Reading a nanobody interface on a Streptomyces anti-sigma factor antagonist

A phenylalanine in a loop is the only aromatic residue in this site on the Streptomyces anti-sigma factor antagonist. Much of the rest is helical, with leucines and threonines set among polar and charged side chains.

The target sequence is: MGSDPKADPTTMHPAQNTDTATPSGPRTVLTLTGALDMDTCPRVTVTTDTLTLDGNTLVLDLSAVTFMDSSGLNMLLTLRNRAEAEQGTLELRGLPGQVLRLLDITGTRDLFILAP

The binder is a nanobody (VHH), and it starts as: QLQLVESGGGLVQPGGSLRLSCEASGFTFSFFLSGWYRQAPGKQRELVAFISSANLKAYADSVKGRFTISRDNAKNTVYLQMNSLRPEDTAIYYCAALTFSYDKLESYWGKGTPVTVSS

Computed backbone of the complex, before any changes:
Amino acid sequence: MGSDPKADPTTMHPAQNTDTATPSGPRTVLTLTGALDMDTCPRVTVTTDTLTLDGNTLVLDLSAVTFMDSSGLNMLLTLRNRAEAEQGTLELRGLPGQVLRLLDITGTRDLFILAP
Amino acid sequence: QLQLVESGGGLVQPGGSLRLSCEASGFTFSFFLSGWYRQAPGKQRELVAFISSANLKAYADSVKGRFTISRDNAKNTVYLQMNSLRPEDTAIYYCAALTFSYDKLESYWGKGTPVTVSS
Repeated sequence: MGSDPKADPTTMHPAQNTDTATPSGPRTVLTLTGALDMDTCPRVTVTTDTLTLDGNTLVLDLSAVTFMDSSGLNMLLTLRNRAEAEQGTLELRGLPGQVLRLLDITGTRDLFILAP
Repeated sequence: QLQLVESGGGLVQPGGSLRLSCEASGFTFSFFLSGWYRQAPGKQRELVAFISSANLKAYADSVKGRFTISRDNAKNTVYLQMNSLRPEDTAIYYCAALTFSYDKLESYWGKGTPVTVSS
């Protein structure tokens, strides 16, 4: 395989997210697409570094994620720990089957808040 | 060959402390997702504590505030400091190191070290 098919979008810019004006209070939705691996996770981190989590909920929509490896899990755990430290909340939604299996195999599923 | 060896388990009274150690050979712990898991008789194995390759730590709610995971890279060893032990902490404790990519899951598990908390 000479090239990894990056045809699936890996762009994680917040321009595809809903704004923070919601009926239930300040929520920011960040939609992730494509693979979450060591090539792509730094761009997600750059985006999430721009967000203020104090008193807010960050929702990561993973429904368009095609694959996640151990680097992706590290990024999610980093965001979870940061949310706790900043008095915010991290929620995950739309978990594809591969991501759910990873959380089950690692035993980390119960560490995350899974939104409907 | 890649191996994980746990030690430090034993019998302890409620309220006591134990320190579990997990030494890796054949690989460098800091490149892996690592954790301590436990399995009580008749129950499923559950995560106790997790440490990422970036040294980020997470704990099961049942042990938060009482247990501390740490890593010593010079000794290639991961530790679990267990304080304020309760009878419900009785289990076999397993160390694990995991990494995976698109096609491949690599996981390594120790043989376990028993911990018994009783008077």

Every structure and binding effect here is computed, and none is measured. Numbering runs sequentially along each chain, without an antibody scheme.

In the starting model, the binder's framework residues Y37 and L47 cover the target around T106 and T108. CDR2 meets the target helix running through N74, L77 and N81, while CDR3 reaches target F67, S70 and L102. Each variant is made from the incumbent, the best design so far, and compared with it.

What consequence do F100W and Y102M have for binding? Prediction: binding becomes weaker. In CDR3, the binder's F100 rests against target D69, S70 and L102, and its Y102 against target F67. The variant cannot be placed reliably on the target. A bulkier ring at 100 or a lost ring at 102 could be responsible.

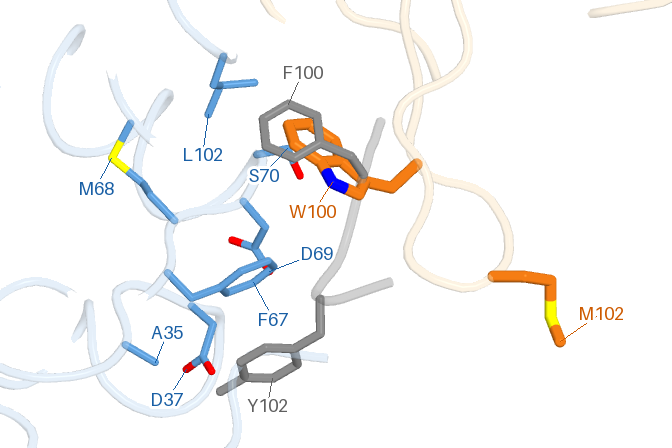
F100W and Y102M near target F67, D69, S70 and L102, with old side chains in gray, new ones in orange and target residues in blue. Dashes in these pictures mark polar contacts in a single prediction; some don't hold up in repeat predictions, and the text doesn't count them.

Up, down, or flat: binding after L56R and F100L? Prediction: down. The binder's L56, in CDR2, lies against target T78, and arginine puts a charge there just as position 100 loses its ring. No dependable structure emerges to separate the two effects.

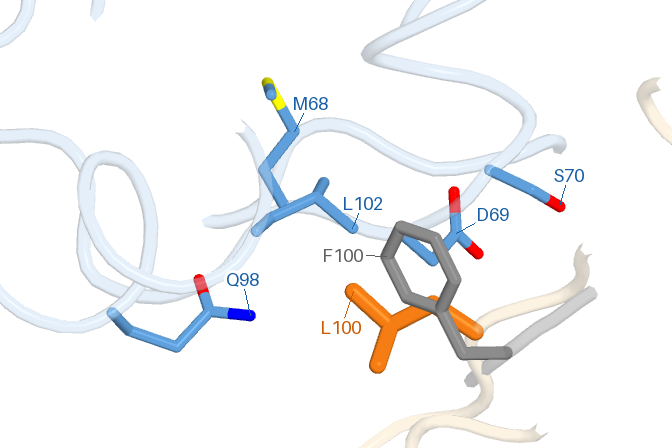
F100L with target D69, S70 and L102.

May I ask whether A58L with F100L is bad news for binding? Prediction: yes, it is bad news. The binder's A58, in CDR2, only grazes target R80 and L111. Leucine might seem able to fill that space, but this pair leaves the binding geometry uncertain.

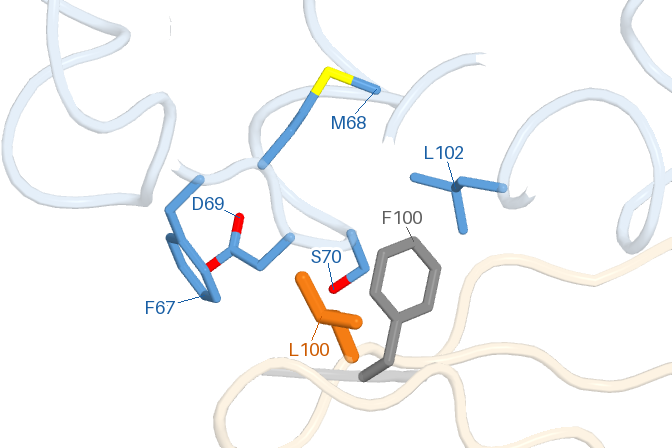
F100L beside target F67, D69, S70 and L102.

What do F100L and S107N do to binding? Prediction: binding becomes weaker. The binder's S107, in CDR3, has no lasting contact with the target, so suspicion falls more naturally on the loss of the F100 ring. That remains an inference, since the variant has no trustworthy placement.

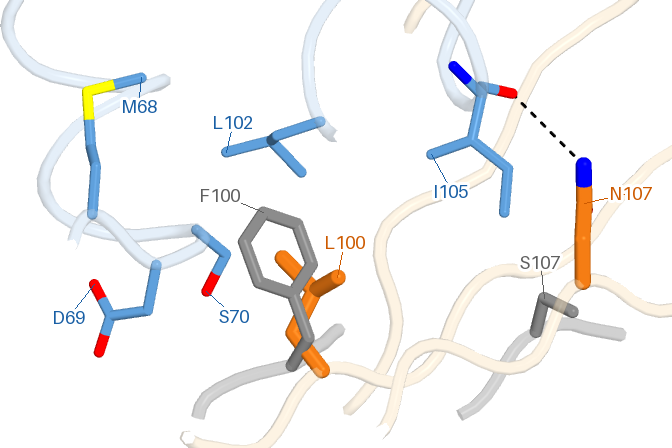
F100L and S107N with target D69, S70, L102 and I105.

Up, down, or flat: binding after F50R and Y102M? Prediction: down. The binder's F50, in CDR2, leans on target L77 and T108, a largely nonpolar spot that probably suits a charge poorly. The binder's ring against target F67 disappears too, and the new contacts cannot be read with confidence.

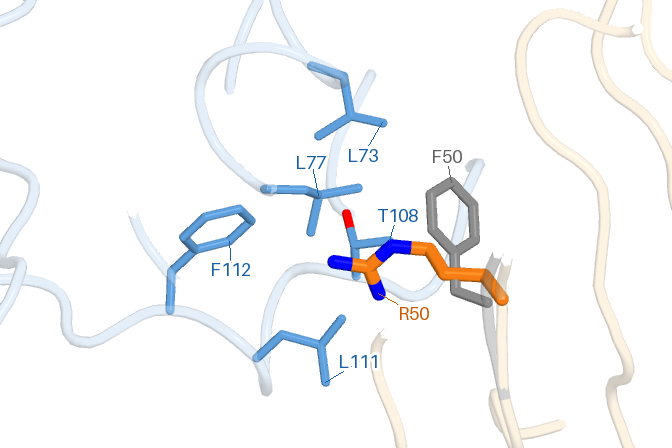
F50R, laid onto the earlier design's pose, with target L73, L77, T108 and L111.

Is Y102F on its own bad news for binding? Prediction: yes, it is. The mutation removes only a hydroxyl and keeps the ring that meets target F67, yet the model no longer settles on a clear arrangement. The contacts do not explain this loss. The starting design remains the incumbent.

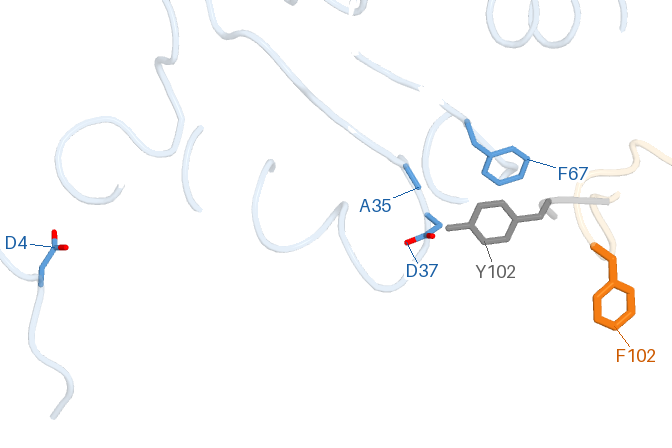
Y102F with target A35, D37 and F67.

What consequence do S52T and F100I have for binding? Prediction: binding becomes stronger. In CDR2, T52 keeps serine's hydrogen bond to target N74 and adds packing against it, plausibly through the extra methyl group. The binder's I100 still touches target D69 and L102, and its backbone hydrogen bonds to target S70. Either mutation could account for the gain, and both pass into the new incumbent.

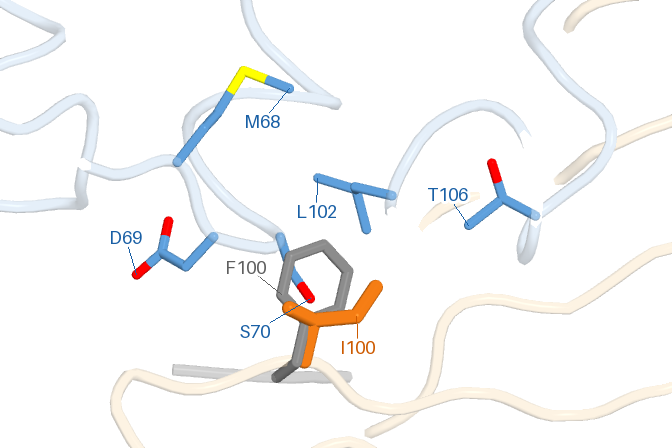
F100I with target D69, S70, L102 and T106.

Up, down, or flat: binding after A58L and L105Y? Prediction: far down. The binder's A58 brushes target L77, R80, N81 and L111, while its L105, in CDR3, sits against target I105. Both replacements are larger, so crowding is possible, though there is no reliable structure to confirm it.

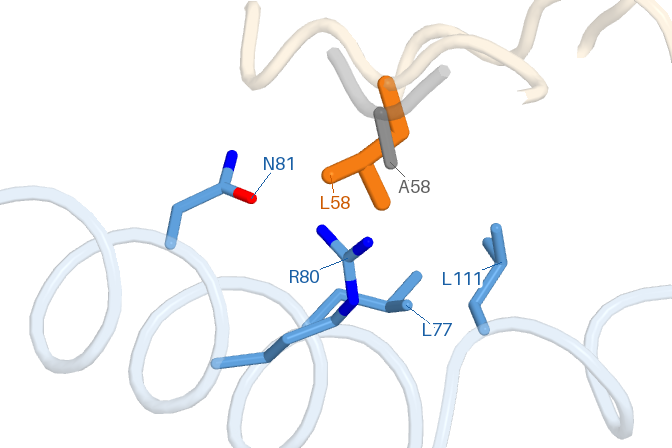
A58L with target L77, R80, N81 and L111.

If you don't mind my asking, is L56I bad news for binding? Prediction: no, it is very good news. The binder's L56 contacts target L77 and T78, whereas I56 keeps only L77. Isoleucine branches closer to the backbone and may seat CDR2 better against the helix, but the contacts alone do not explain so large a gain. I56 is carried forward.

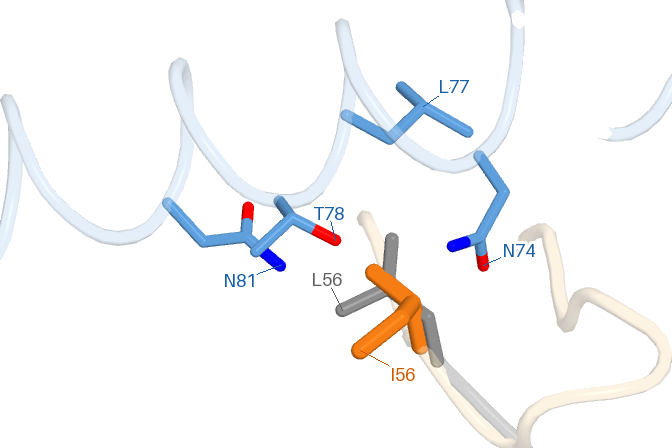
L56I with target N74, L77, T78 and N81.

How does binding respond to I100F and L105H? Prediction: binding becomes stronger. The restored F100 keeps isoleucine's contacts with target D69 and L102 and its backbone hydrogen bonds to target S70, and the longer side chain also reaches target I105 and T106. Meanwhile the binder's H105 only skims target I105, where leucine fits closely. The ring may be taking over that surface, although the mutations are not tested apart. Both join the incumbent.

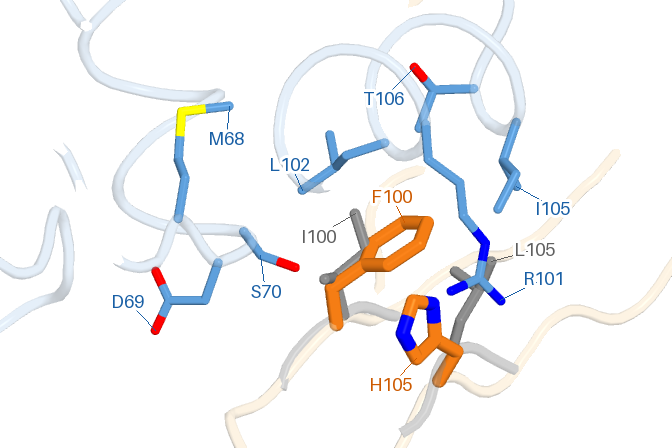
I100F and L105H with target D69, S70, L102, I105 and T106.

Up, down, or flat: binding after I56S and F100H? Prediction: down. The binder's S56 leaves target L77 for T78 and N81, and its H100 makes only glancing contact with target D69, S70 and S71. The whole binder shifts: its L33, in CDR1, moves from target S70 to L73, N74 and L77, and its F50 loses target L73 and T106. Making two hydrophobic anchors more polar probably unsettles the fit.

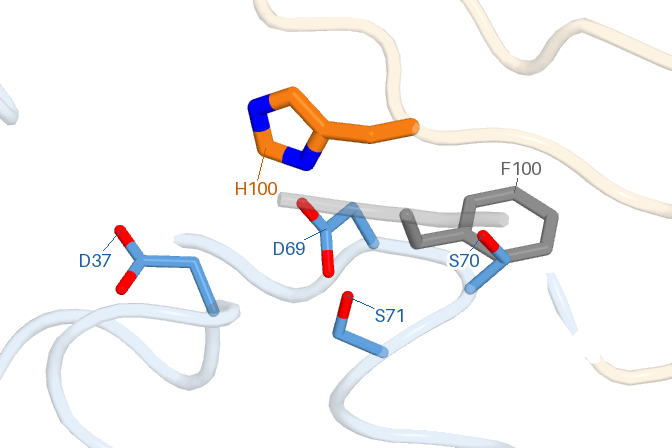
F100H, with the old binder laid onto the new pose, near target D69, S70 and S71.

Would L33I with L98G be bad news for binding? Prediction: yes, very bad news. The binder's L33 presses against target S70, while I33 merely brushes target S70, L73 and T106. In CDR3, glycine removes the side chain with which L98 meets target T106. Lost packing and a more flexible loop may both contribute.

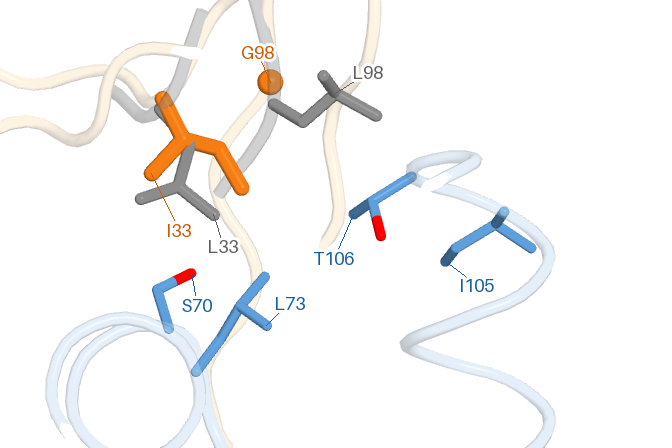
L33I and L98G with target S70, L73, I105 and T106.

What consequence does Y102F have for binding in the present incumbent? Prediction: essentially none, as binding is about unchanged. Here the binder's Y102 hydrogen bonds to target D37 as well as touching target F67. Phenylalanine gives up the bond and keeps the ring contact, suggesting that the bond adds little. The same mutation hurts the starting design, so its effect appears to depend on context. The incumbent keeps Y102.

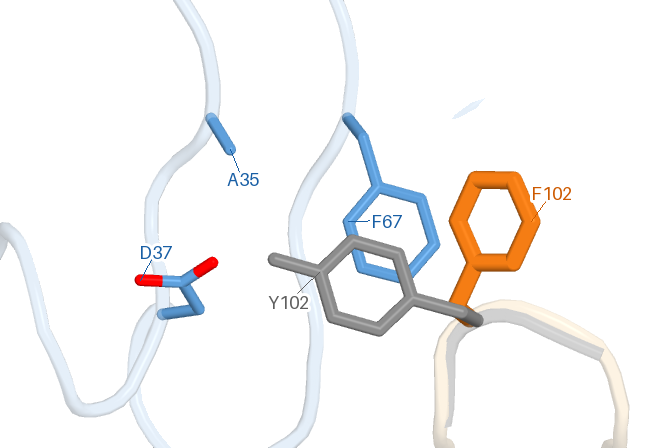
Y102F beside target A35, D37 and F67.

Up, down, or flat: binding after F100N and H105Y? Prediction: down. The binder's N100 touches and hydrogen bonds to target S70 but abandons target D69, L102, I105 and T106. Its Y105 gains hydrogen bonds to target Q98 and the backbone of target M68, and lies against target L102 and I105. These additions apparently cannot make up for the missing phenylalanine.

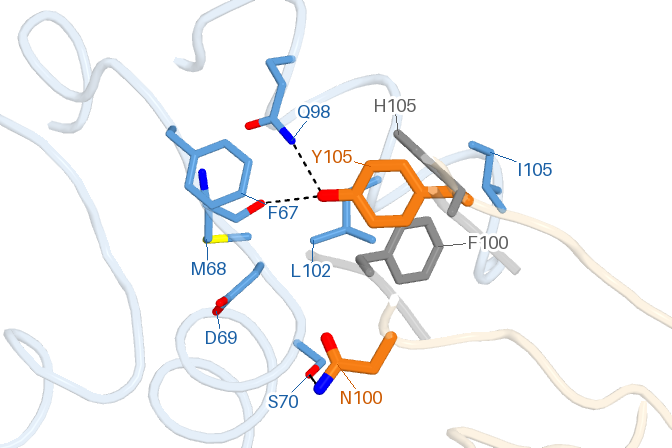
F100N and H105Y with target M68, S70, Q98, L102 and I105.

May I ask whether F50K with H105W is bad news for binding? Prediction: yes, very bad news. The binder's F50 now nestles among target L73, L77, T106 and T108, where burying a lysine charge would probably be costly. Tryptophan also adds bulk near target I105. With no credible placement for the variant, neither explanation can be checked.

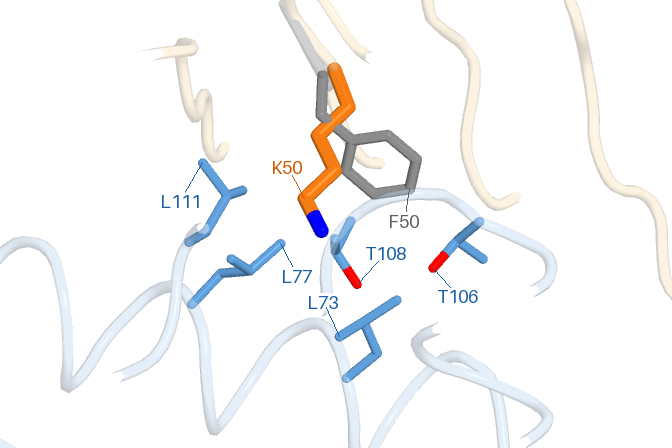
F50K, laid onto the earlier design's pose, with target L73, L77, T106 and T108.

What do A58L and F100L do to the binding of this incumbent? Prediction: binding becomes much weaker. The binder's L58 makes firmer contact than alanine with target L77, R80 and L111, but its I56 loses hold of target L77. Its L100 retains the backbone hydrogen bonds to target S70 and contact with target L102, yet gives up target D69, I105 and T106. Filling one space may come at a neighbor's expense.

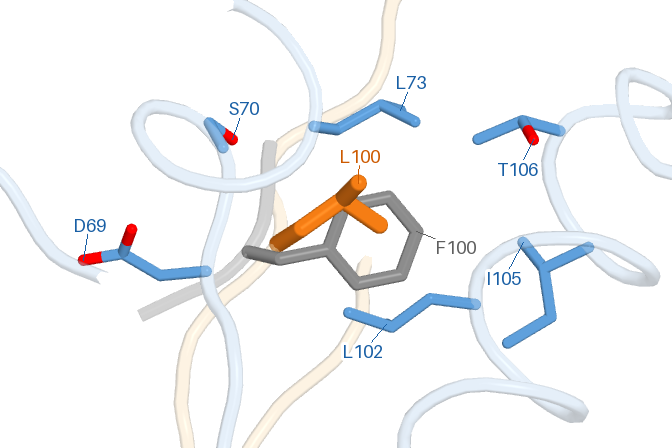
F100L with target D69, S70, L102, I105 and T106.

Up, down, or flat: binding after Y59I? Prediction: about flat. In CDR2, tyrosine and isoleucine alike make only faint contact with target R80 and L111, so this side chain probably contributes little to the interface. The incumbent keeps Y59.

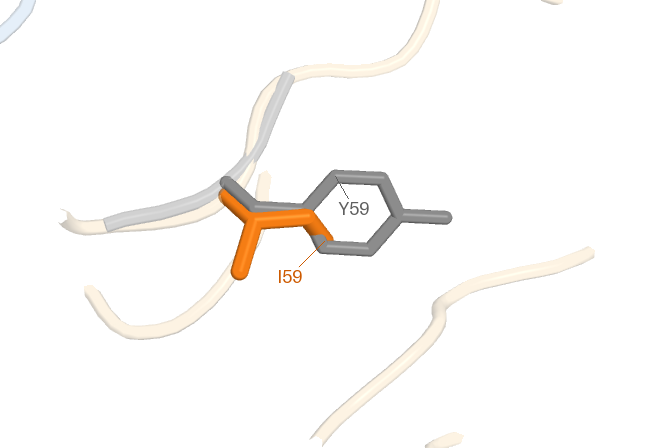
Y59I, with no target residue close enough to be drawn.

Is A58T with F100L bad news for binding? Prediction: yes, very bad news. The binder's T58 fits against target L77, R80 and L111 and hydrogen bonds to target N81. Its D61 gains a salt bridge with target R80, and its K64 packs against target E84. Its L100, however, touches target S70, L102 and T106 while losing target D69, I105 and the backbone-to-backbone bond with S70. The losses at 100 may outweigh the gains, or threonine may carry a cost of its own.

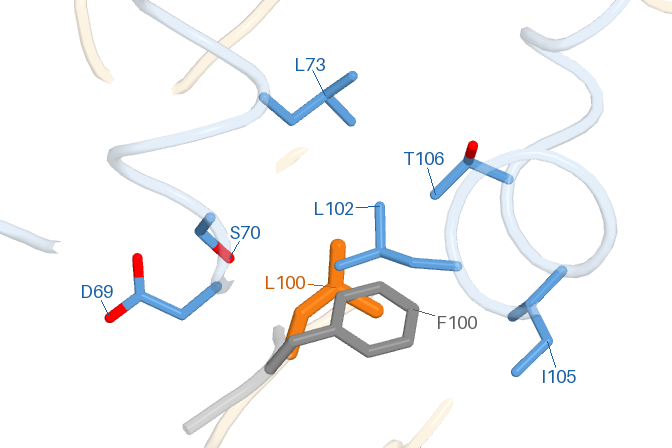
F100L beside target D69, S70, L102, I105 and T106.

The best design overall carries S52T, L56I and L105H, with position 100 back at phenylalanine. It is predicted to bind far better than the start, and its interface is modelled with confidence.

Its sequence is: QLQLVESGGGLVQPGGSLRLSCEASGFTFSFFLSGWYRQAPGKQRELVAFITSANIKAYADSVKGRFTISRDNAKNTVYLQMNSLRPEDTAIYYCAALTFSYDKHESYWGKGTPVTVSS

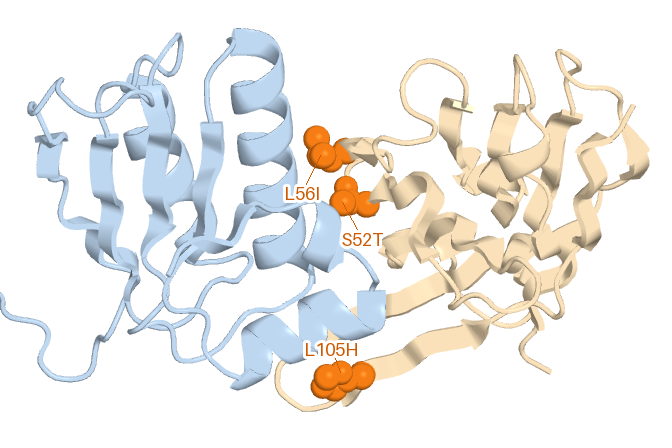
The whole final complex, with the target in pale blue, the binder in pale orange and the side chains that differ from the start as orange spheres.

For this target, the predictions favor a hydrophobic center built on two binder phenylalanines. F50 covers target L73, L77, T106 and T108, while F100 covers target D69, L102, I105 and T106 and bonds through its backbone to target S70. Isoleucine at 100 appears in an improved variant, but every variant with leucine, tryptophan, histidine or asparagine there loses, always alongside another mutation.

In CDR2, the predictions favor isoleucine at 56 against target L77, the only gain traced to a single mutation, and a small hydroxyl-bearing residue, here threonine, at 52 against target N74. The binder's L33, Y37, L47 and L98 supply the surrounding packing. Polar links run from its Y37 to the backbone of target T106, from its K57 backbone to target N81, and from its K64 to target E84. An aromatic ring at binder position 102 meets target F67, with tyrosine the safer choice, while position 59 tolerates isoleucine.

The paired mutations argue, less directly, against a positive charge at binder position 50, anything larger than alanine at 58, tyrosine or tryptophan at 105, and giving up the hydrophobic side chains at 56 or 98. The predictions favor keeping the hydrophobic center intact over adding hydrogen bonds or salt bridges around its edge.